# Tuning a nanobody against the regulator AtuR

The target was AtuR from Maricaulaceae, a MerR family transcriptional regulator of citronellol degradation. The site was mostly helical, with polar, charged and hydrophobic side chains, bordered by loops.

Target sequence: MAQTSARTKAGEASETLYGIADLAAHFDISQRTIRFYEDKGLISPKRVGTQRIYTETDRQRLSLILRAKAIGSKLSEIRTFLELFGREGEGRERQLRYVIERTGEKIAELEDKRRQIDETLDELRIIHEGSKERLRKLKG

Starting nanobody: QVQLVESGGGLVQPRGSLRLSCAASGFTVSDFEMSWYRQAPGKEREMVSTILWRRGTTNYSDSVKGRFTISRDNAKNTVYLHMNSLKPEDTAVYYCNALLLYGNPWGQGTQVTVSS

Modelled complex:
Amino acid sequence: MAQTSARTKAGEASETLYGIADLAAHFDISQRTIRFYEDKGLISPKRVGTQRIYTETDRQRLSLILRAKAIGSKLSEIRTFLELFGREGEGRERQLRYVIERTGEKIAELEDKRRQIDETLDELRIIHEGSKERLRKLKG
Amino acid sequence: QVQLVESGGGLVQPRGSLRLSCAASGFTVSDFEMSWYRQAPGKEREMVSTILWRRGTTNYSDSVKGRFTISRDNAKNTVYLHMNSLKPEDTAVYYCNALLLYGNPWGQGTQVTVSS
């Protein structure tokens, strides 16, 4: 029946078309952000006169770009990911390895920040309790 | 394991209503883009509605805008499509889809038939 694949996306036509304003509203981002990704080659809308026309495939690519940025991916990494997205076999394996690597790096980064926050909290708790005890002794 | 299971399809009269459900497992529906697509016999699959991960922003194709509502119940990890004012041209197999960074799963589909 239905399955996830690049063959399905690449071989099917969608009647749903988006203008840049439609796409910006869809994701609650600026038109400038969409143009930025076009300038970087991550999205390639067709031009009809002066208008940019985006397909459902383009919309899905933008959704993936935004998600990959949220997990800390660099533009070069996103480009590679998009080229592999939806492919079967070796392409899918490379896509999964990419996600595992990027999320692992982001997790390590956040764990390091958490450790730094925990260290600061520990110091503050010591100072807080020590200051309370000192105040108590001054009044007593 | 990632899985999507649609339900709620059936035969309905014109101007009737129907609610489709998409139960997800293996991931949290509010973390990713969830969509409904449909495919009528001999036609291309088309996007019907989406609900986005962060704010839960919803979007609809022009053909269903004002008649269909997408929603989700995060406690049940389920996405819904409430269809009102149904027309014969809404007759299709409706599919639930999730756009994950590590996959793009589809459900098996649920048939909606609007009799003329």
């Amino acid at each position: 029946m239905a399955q996830t694949s690049a063959r399905t996306k690449a071989g099917e036509a969608s009647e749903t078309l988006y203008g840049i304003a439609d796409l910006a509203a869809h994701f609650d981002i600026s038109q400038r952000t969409i143009r930025f990704y076009e300038d970087k080659g991550l999205i390639s809308p067709k031009r009809v006169g002066t208008q940019r026309i985006y397909t459902e495939t383009d919309r899905q690519r933008l959704s993936l770009i935004l998600r990959a940025k949220a997990i800390g991916s660099k533009l070069s990494e996103i480009r590679t990911f998009l080229e592999l997205f939806g492919r079967e076999g070796e392409g899918r394996e490379r896509q999964l390895r990419y996600v595992i690597e990027r999320t692992g790096e982001k997790i390590a980064e956040l764990e390091d920040k958490r450790r730094q926050i925990d260290e600061t909290l520990d110091e503050l708790r010591i100072i807080h309790e020590g200051s309370k005890e000192r105040l108590r002794k001054l009044k007593g | 394991q990632v899985q999507l299971v649609e339900s709620g399809g059936g035969l309905v009269q014109p101007r009737g209503s129907l609610r489709l459900s998409c139960a997800a497992s293996g991931f949290t529906v509010s973390d990713f883009e969830m969509s409904w697509y449909r495919q009528a016999p001999g036609k291309e699959r088309e996007m019907v509605s989406t609900i986005l991960w962060r704010r839960g922003t919803t979007n609809y194709s022009d053909s269903v805008k004002g008649r269909f509502t997408i929603s989700r119940d995060n406690a049940k990890n389920t996405v819904y499509l409430h269809m009102n004012s149904l027309k014969p041209e809404d007759t299709a197999v409706y599919y639930c889809n999730a756009l994950l960074l590590y996959g793009n799963p589809w459900g098996q589909g649920t048939q909606v038939t609007v009799s003329s």

Residues are numbered sequentially along each chain, without an antibody numbering scheme. All structures and effects here came from a predictive model rather than experiment, and real binding may differ.

Each design was compared with the parent sequence, meaning the best one up to that point. Mutated positions always belong to the nanobody.

## 1. Positions 99 and 104

The first design changed L to Q at position 99 and N to S at position 104, both in CDR3. L99 had rested against target Q60, L64 and F85, and N104 against F85.

Predicted affinity fell sharply, and the starting sequence remained the parent. The model could not place the nanobody reliably. A polar glutamine may have suited the hydrophobic L64 and F85 poorly, though the serine could also have contributed.

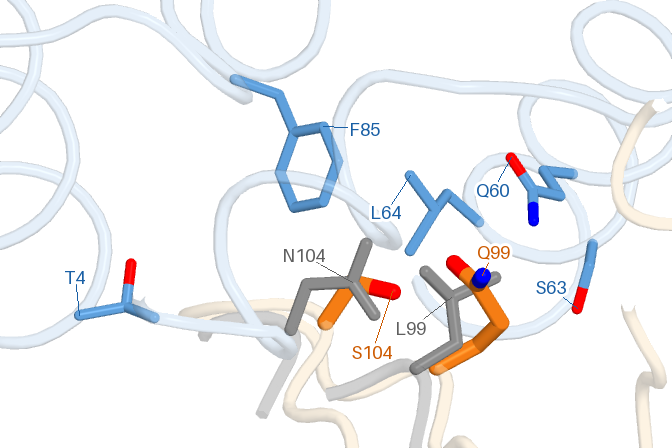
L to Q at position 99 and N to S at position 104 near target Q60, L64 and F85, with old side chains gray, new ones orange and target residues blue. The close-ups each come from a single predicted structure, whose polar contacts are dashed; some don't hold up in repeat predictions, and the text doesn't count them.

## 2. Positions 100 and 101

Next, in CDR3, came L to V at position 100 and L to I at position 101. L100 had only grazed target L64 and F85. L101 had nestled against target R67, A68, I71 and F81, its backbone hydrogen-bonding to Q95.

This design ranked worse and was dropped. V100 brushed only F85, while I101 kept F81 and reached V99 but lost its other partners. Nanobody N104 also left F85. Both new side chains branch close to the backbone, which may have spoiled the loop's fit.

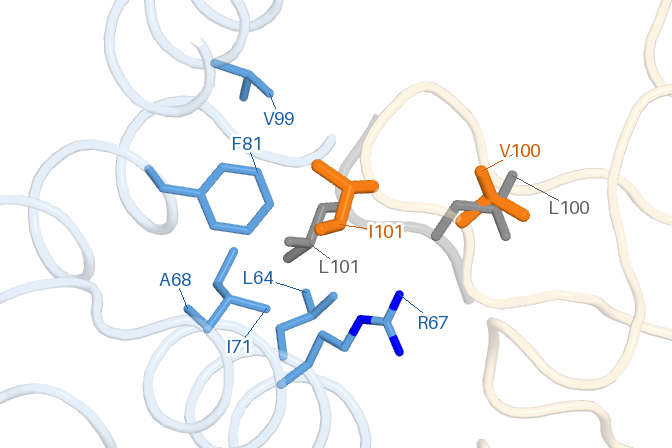
L to V at position 100 and L to I at position 101, with target R67, A68, I71, F81 and V99.

## 3. Position 101

A single mutation, L to F at position 101, replaced the leucine lying against target R67, A68, I71 and F81.

Computed binding went up, making this the new parent sequence. F101 kept those contacts and the backbone bond to Q95, and added target L64. The nanobody shifted, losing its R55 salt bridge to target D28 and its N104 contact with F85. The larger ring probably filled this hydrophobic pocket well enough to outweigh both losses.

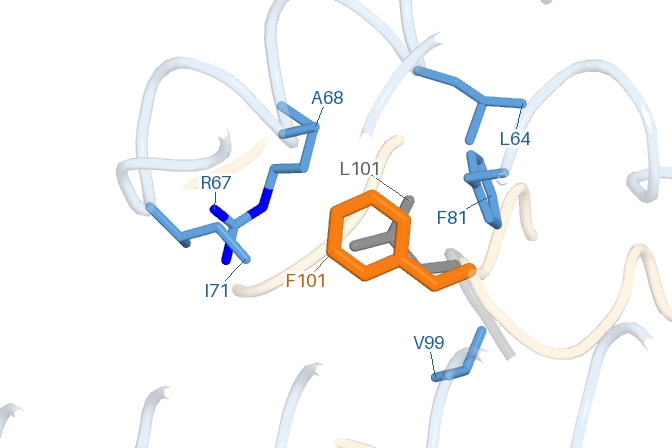
L to F at position 101 among target L64, R67, A68, I71 and F81.

## 4. Positions 31 and 50

This design paired D to N at position 31 (CDR1) with T to V at position 50 (CDR2). D31 had bonded to target R67 through its backbone, and T50 had both touched and hydrogen-bonded to target H26.

It ranked about level, so the parent stayed. In a shifted pose, N31 kept the backbone bond, while V50, lacking a hydroxyl, touched H26 without bonding. Neither the aspartate's charge nor the threonine's hydrogen bond appeared essential.

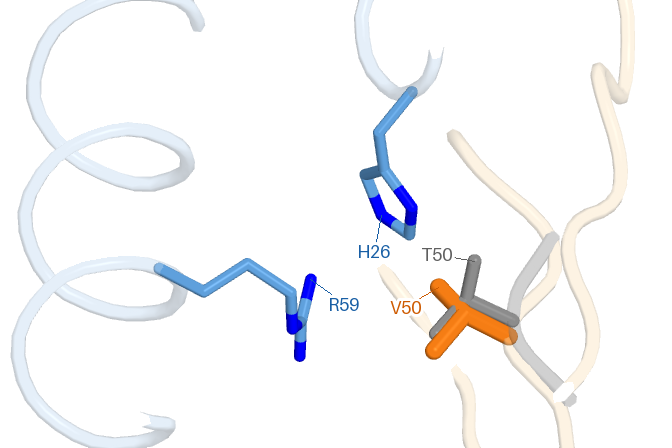
T to V at position 50, with target H26 and R59.

## 5. Positions 31 and 50

The same neighbors of target R67 and H26 were mutated differently: D to V at position 31 and T to N at position 50.

The result was superior by the score, and both mutations were carried forward. V31 retained the bond to R67, which needed only backbone. N50 hydrogen-bonded to H26 without packing against it. Its amide may have met the histidine at a better angle, but the contacts showed no clear gain, and neither mutation was tested alone.

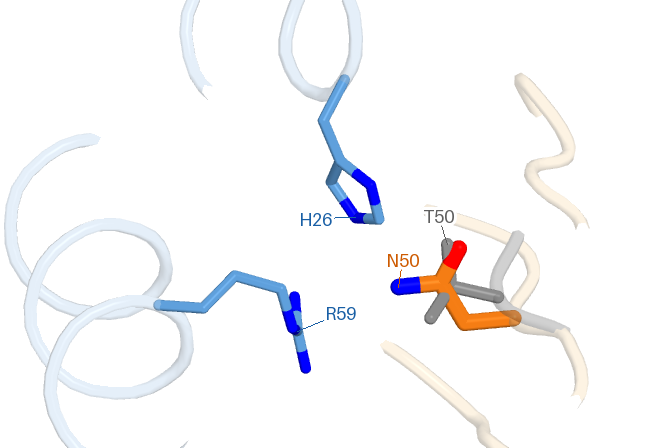
T to N at position 50, with target H26 and R59.

## 6. Positions 53 and 100

Here W to Y at position 53 (CDR2) accompanied L to G at position 100. W53 had lain against target L66 and R67, and L100 had skimmed L64 and F85.

Predicted affinity held steady, and neither mutation was kept. Y53 touched only R67, and G100 stayed marginal. Nanobody F101 gained target V99, and nanobody E44 moved away from the like-charged target E15. Small gains and losses may have cancelled.

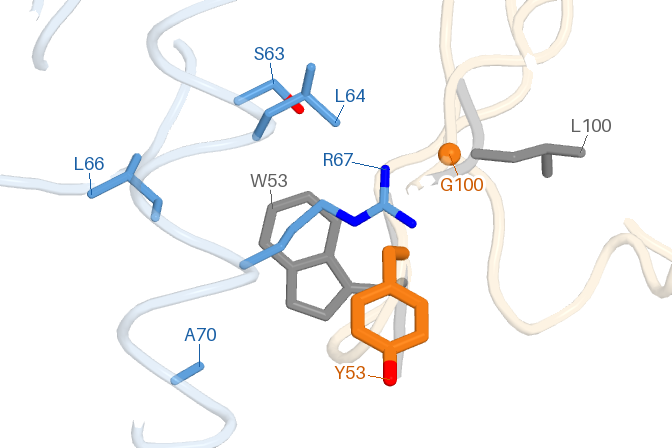
W to Y at position 53 and L to G at position 100, with target L64, L66 and R67.

## 7. Positions 103 and 104

Two CDR3 mutations followed, G to I at position 103 and N to D at position 104. G103 had lightly touched target F85 and R92, and N104 had brushed Q60 and F85.

Computed binding went down, leaving the parent unchanged. I103 only grazed R92, and D104 found no stable partner. Losing a flexible glycine or placing charge near F85 could each have been responsible.

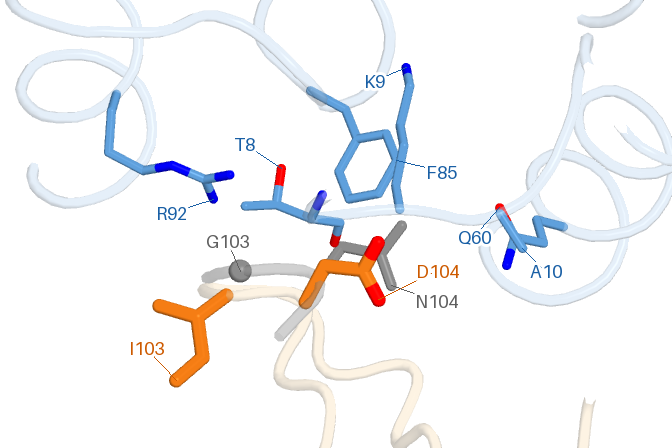
G to I at position 103 and N to D at position 104, with target Q60, F85 and R92.

## 8. Positions 59 and 104

This design combined N to L at position 59 (CDR2) with N to Y at position 104. N59 had leaned on target H26, hydrogen-bonding to its side chain and backbone, while N104 had been at the fringe of Q60 and F85.

By the score it matched the parent, which was retained. L59 traded its hydrogen bonds for packing against target Y18 and H26. Y104 bonded to Q60 and rested on F85, while nanobody F101 lost its bond to Q95. New packing seemingly offset the lost bonds.

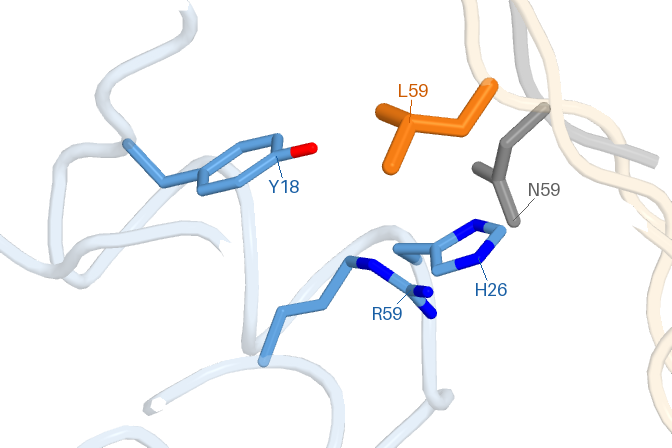
N to L at position 59, with target Y18, H26 and R59.

## 9. Positions 35 and 59

The mutations were S to E at position 35 (CDR1) and N to D at position 59. S35 had just reached target R59, and nanobody N59 had bonded twice to H26.

The design ranked far worse and was discarded. The pose moved, and E35 formed a salt bridge with target R59 and a hydrogen bond with Q60, but sat near the negative E56. D59 touched H26 without bonding. Repulsion at position 35, an ill-suited acid at position 59, or both may have outweighed the new bonds.

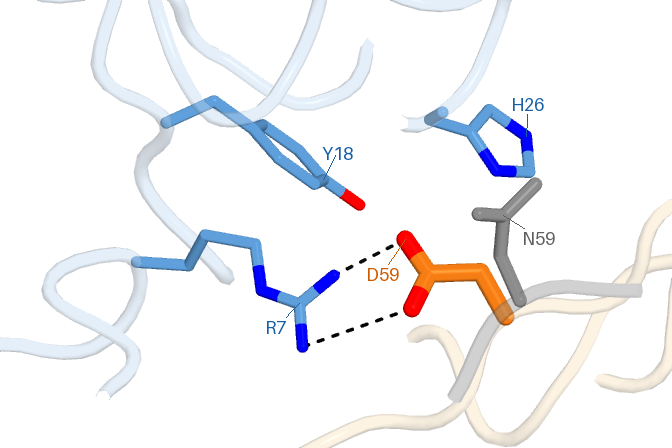
N to D at position 59, with target R7, Y18 and H26.

## 10. Position 100

The sole mutation was L to Q at position 100, where leucine had made glancing contact with target L64 and F85.

Computed binding hardly moved, and the parent stood. Q100 was equally peripheral, suggesting that the leucine had contributed little.

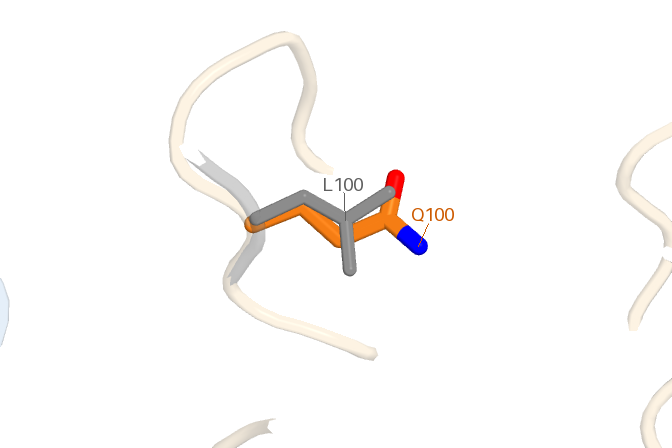
L to Q at position 100, with no target residue near enough to draw.

## 11. Positions 35 and 100

This design joined S to T at position 35 with L to G at position 100. The serine had grazed target R59, and the leucine L64 and F85.

Predicted affinity rose, and this became the parent sequence. Both new residues remained marginal, but nanobody F101 gained target V99 and N104 regained F85, while W53 left L66. The V99 contact had also appeared with G100 in design 6, so glycine may have let CDR3 settle closer. That design had only tied, however, so glycine could not take sole credit.

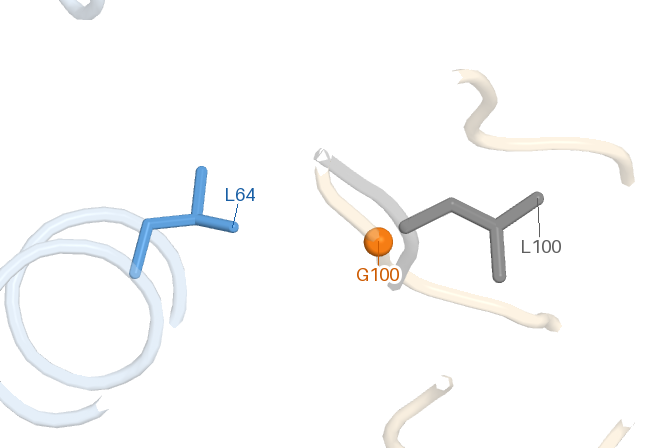
L to G at position 100, with target L64.

## 12. Positions 33 and 104

Next were E to D at position 33 (CDR1) and N to L at position 104. E33 had formed a salt bridge with target R59 and a hydrogen bond with S63. N104 had rested on F85.

This design was far inferior by the score and was set aside. D33 kept S63 but lost the salt bridge, plausibly because aspartate is one carbon shorter. L104 made no lasting contact, and the shifted pose drew nanobody F101 off target L64 and R67. Either mutation could have driven the decline.

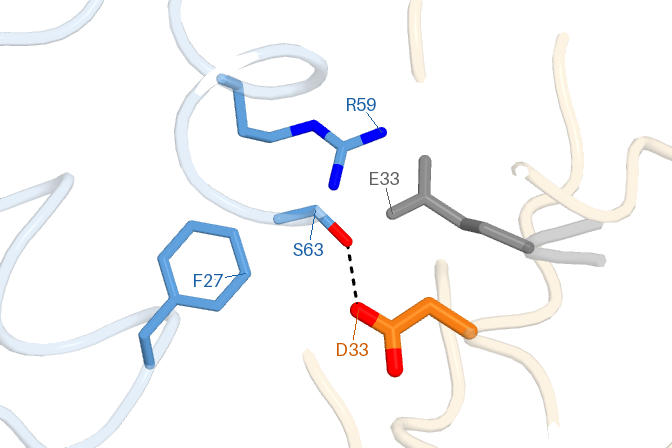
E to D at position 33, with target F27, R59 and S63.

## 13. Position 54

One CDR2 mutation, R to W at position 54, replaced an arginine lying near the likewise positive target R67.

The ranking was essentially unchanged, so arginine stayed. W54 packed against R67, removing the pairing of like charges. That repulsion had perhaps been weak, as is common where water screens charges.

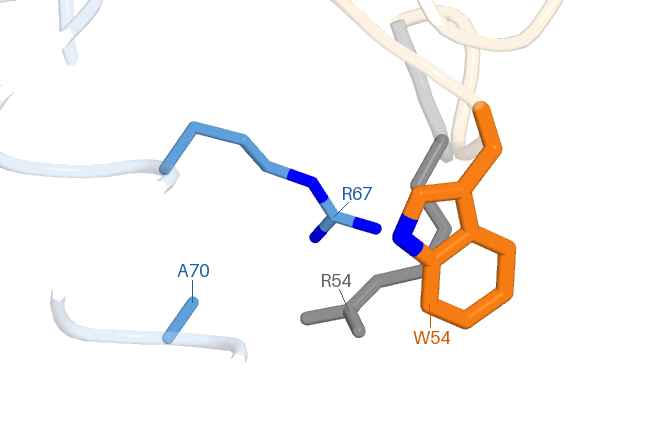
R to W at position 54, with target R67 and A70.

## 14. Positions 59 and 104

Here N to E at position 59 came with N to H at position 104. The two asparagines had engaged target H26 and F85, respectively.

Computed binding dropped steeply, and the parent was kept. E59 still touched and bonded to H26 but lost the bond to its backbone, while H104 stayed on F85. This modest change hardly explained the drop, especially as leucine had been tolerated at position 59. Together with design 9, it hinted that negative charge was unwelcome there, though both designs carried a second mutation.

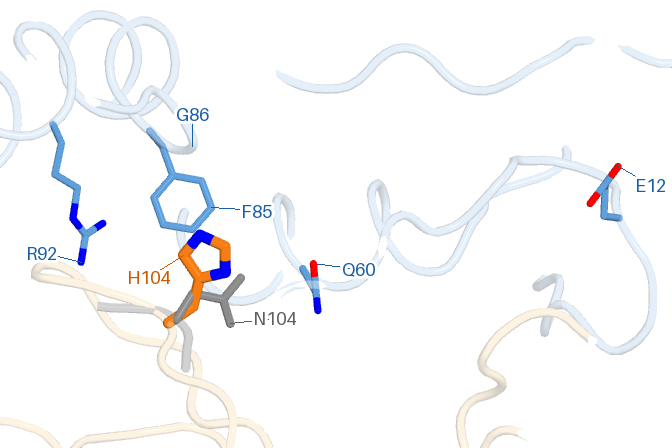
N to H at position 104, with target Q60, F85 and R92.

## 15. Positions 50 and 100

This design made N to T at position 50 and G to Q at position 100. N50 had hydrogen-bonded to target H26, and G100 had skimmed L64 and F85.

Predicted affinity fell, and both mutations were rejected. T50 bonded to and packed against H26, and Q100 stayed peripheral. Despite gains elsewhere, nanobody L99 and N104 both lost target F85. Giving up glycine may have unseated CDR3, although threonine could have shared the blame.

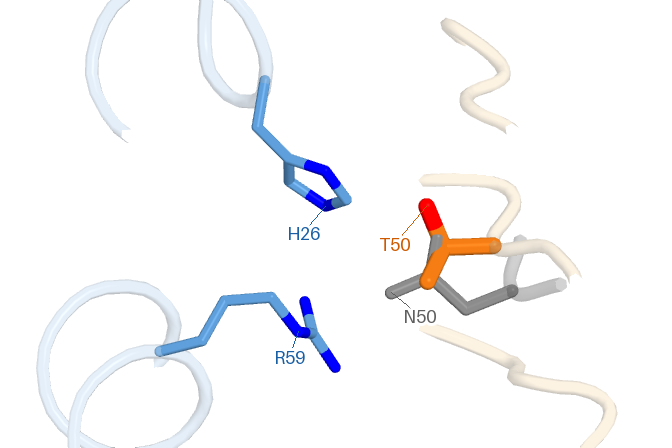
N to T at position 50, with target H26 and R59.

## The best design and what the target favored

Design 11 was the best overall and ranked far better than the start, with a confidently predicted interface. It carried V31, T35, N50, G100 and F101.

Final sequence: QVQLVESGGGLVQPRGSLRLSCAASGFTVSVFEMTWYRQAPGKEREMVSNILWRRGTTNYSDSVKGRFTISRDNAKNTVYLHMNSLKPEDTAVYYCNALGFYGNPWGQGTQVTVSS

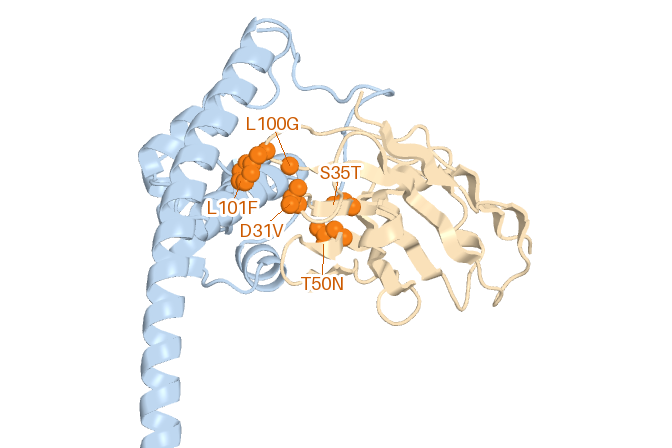
The final complex, with the target pale blue, the nanobody pale orange and side chains that differ from the start as orange spheres.

The predictions most clearly favored a large aromatic side chain at nanobody position 101, filling the pocket of target L64, R67, A68, I71, F81 and V99. Around it, they favored a hydrophobic L99 and an N104 against target F85, with a flexible glycine at position 100.

On the polar side, the best model used the long acidic E33 to reach target R59 and S63, and the neutral amides N50 and N59 to bond with H26. Nanobody L52 and W53 packed against target F27 and R67, while framework Y37 and M47 met target E56, though the framework was never varied. Positions 31 and 54 appeared tolerant.

The predictions argued against a polar residue at position 99, early branching at 100 and 101, a shorter acid at 33, bulk at 103, and new negative charge at 35, 59 or 104. Each of these warnings came from paired mutations and so remained an inference.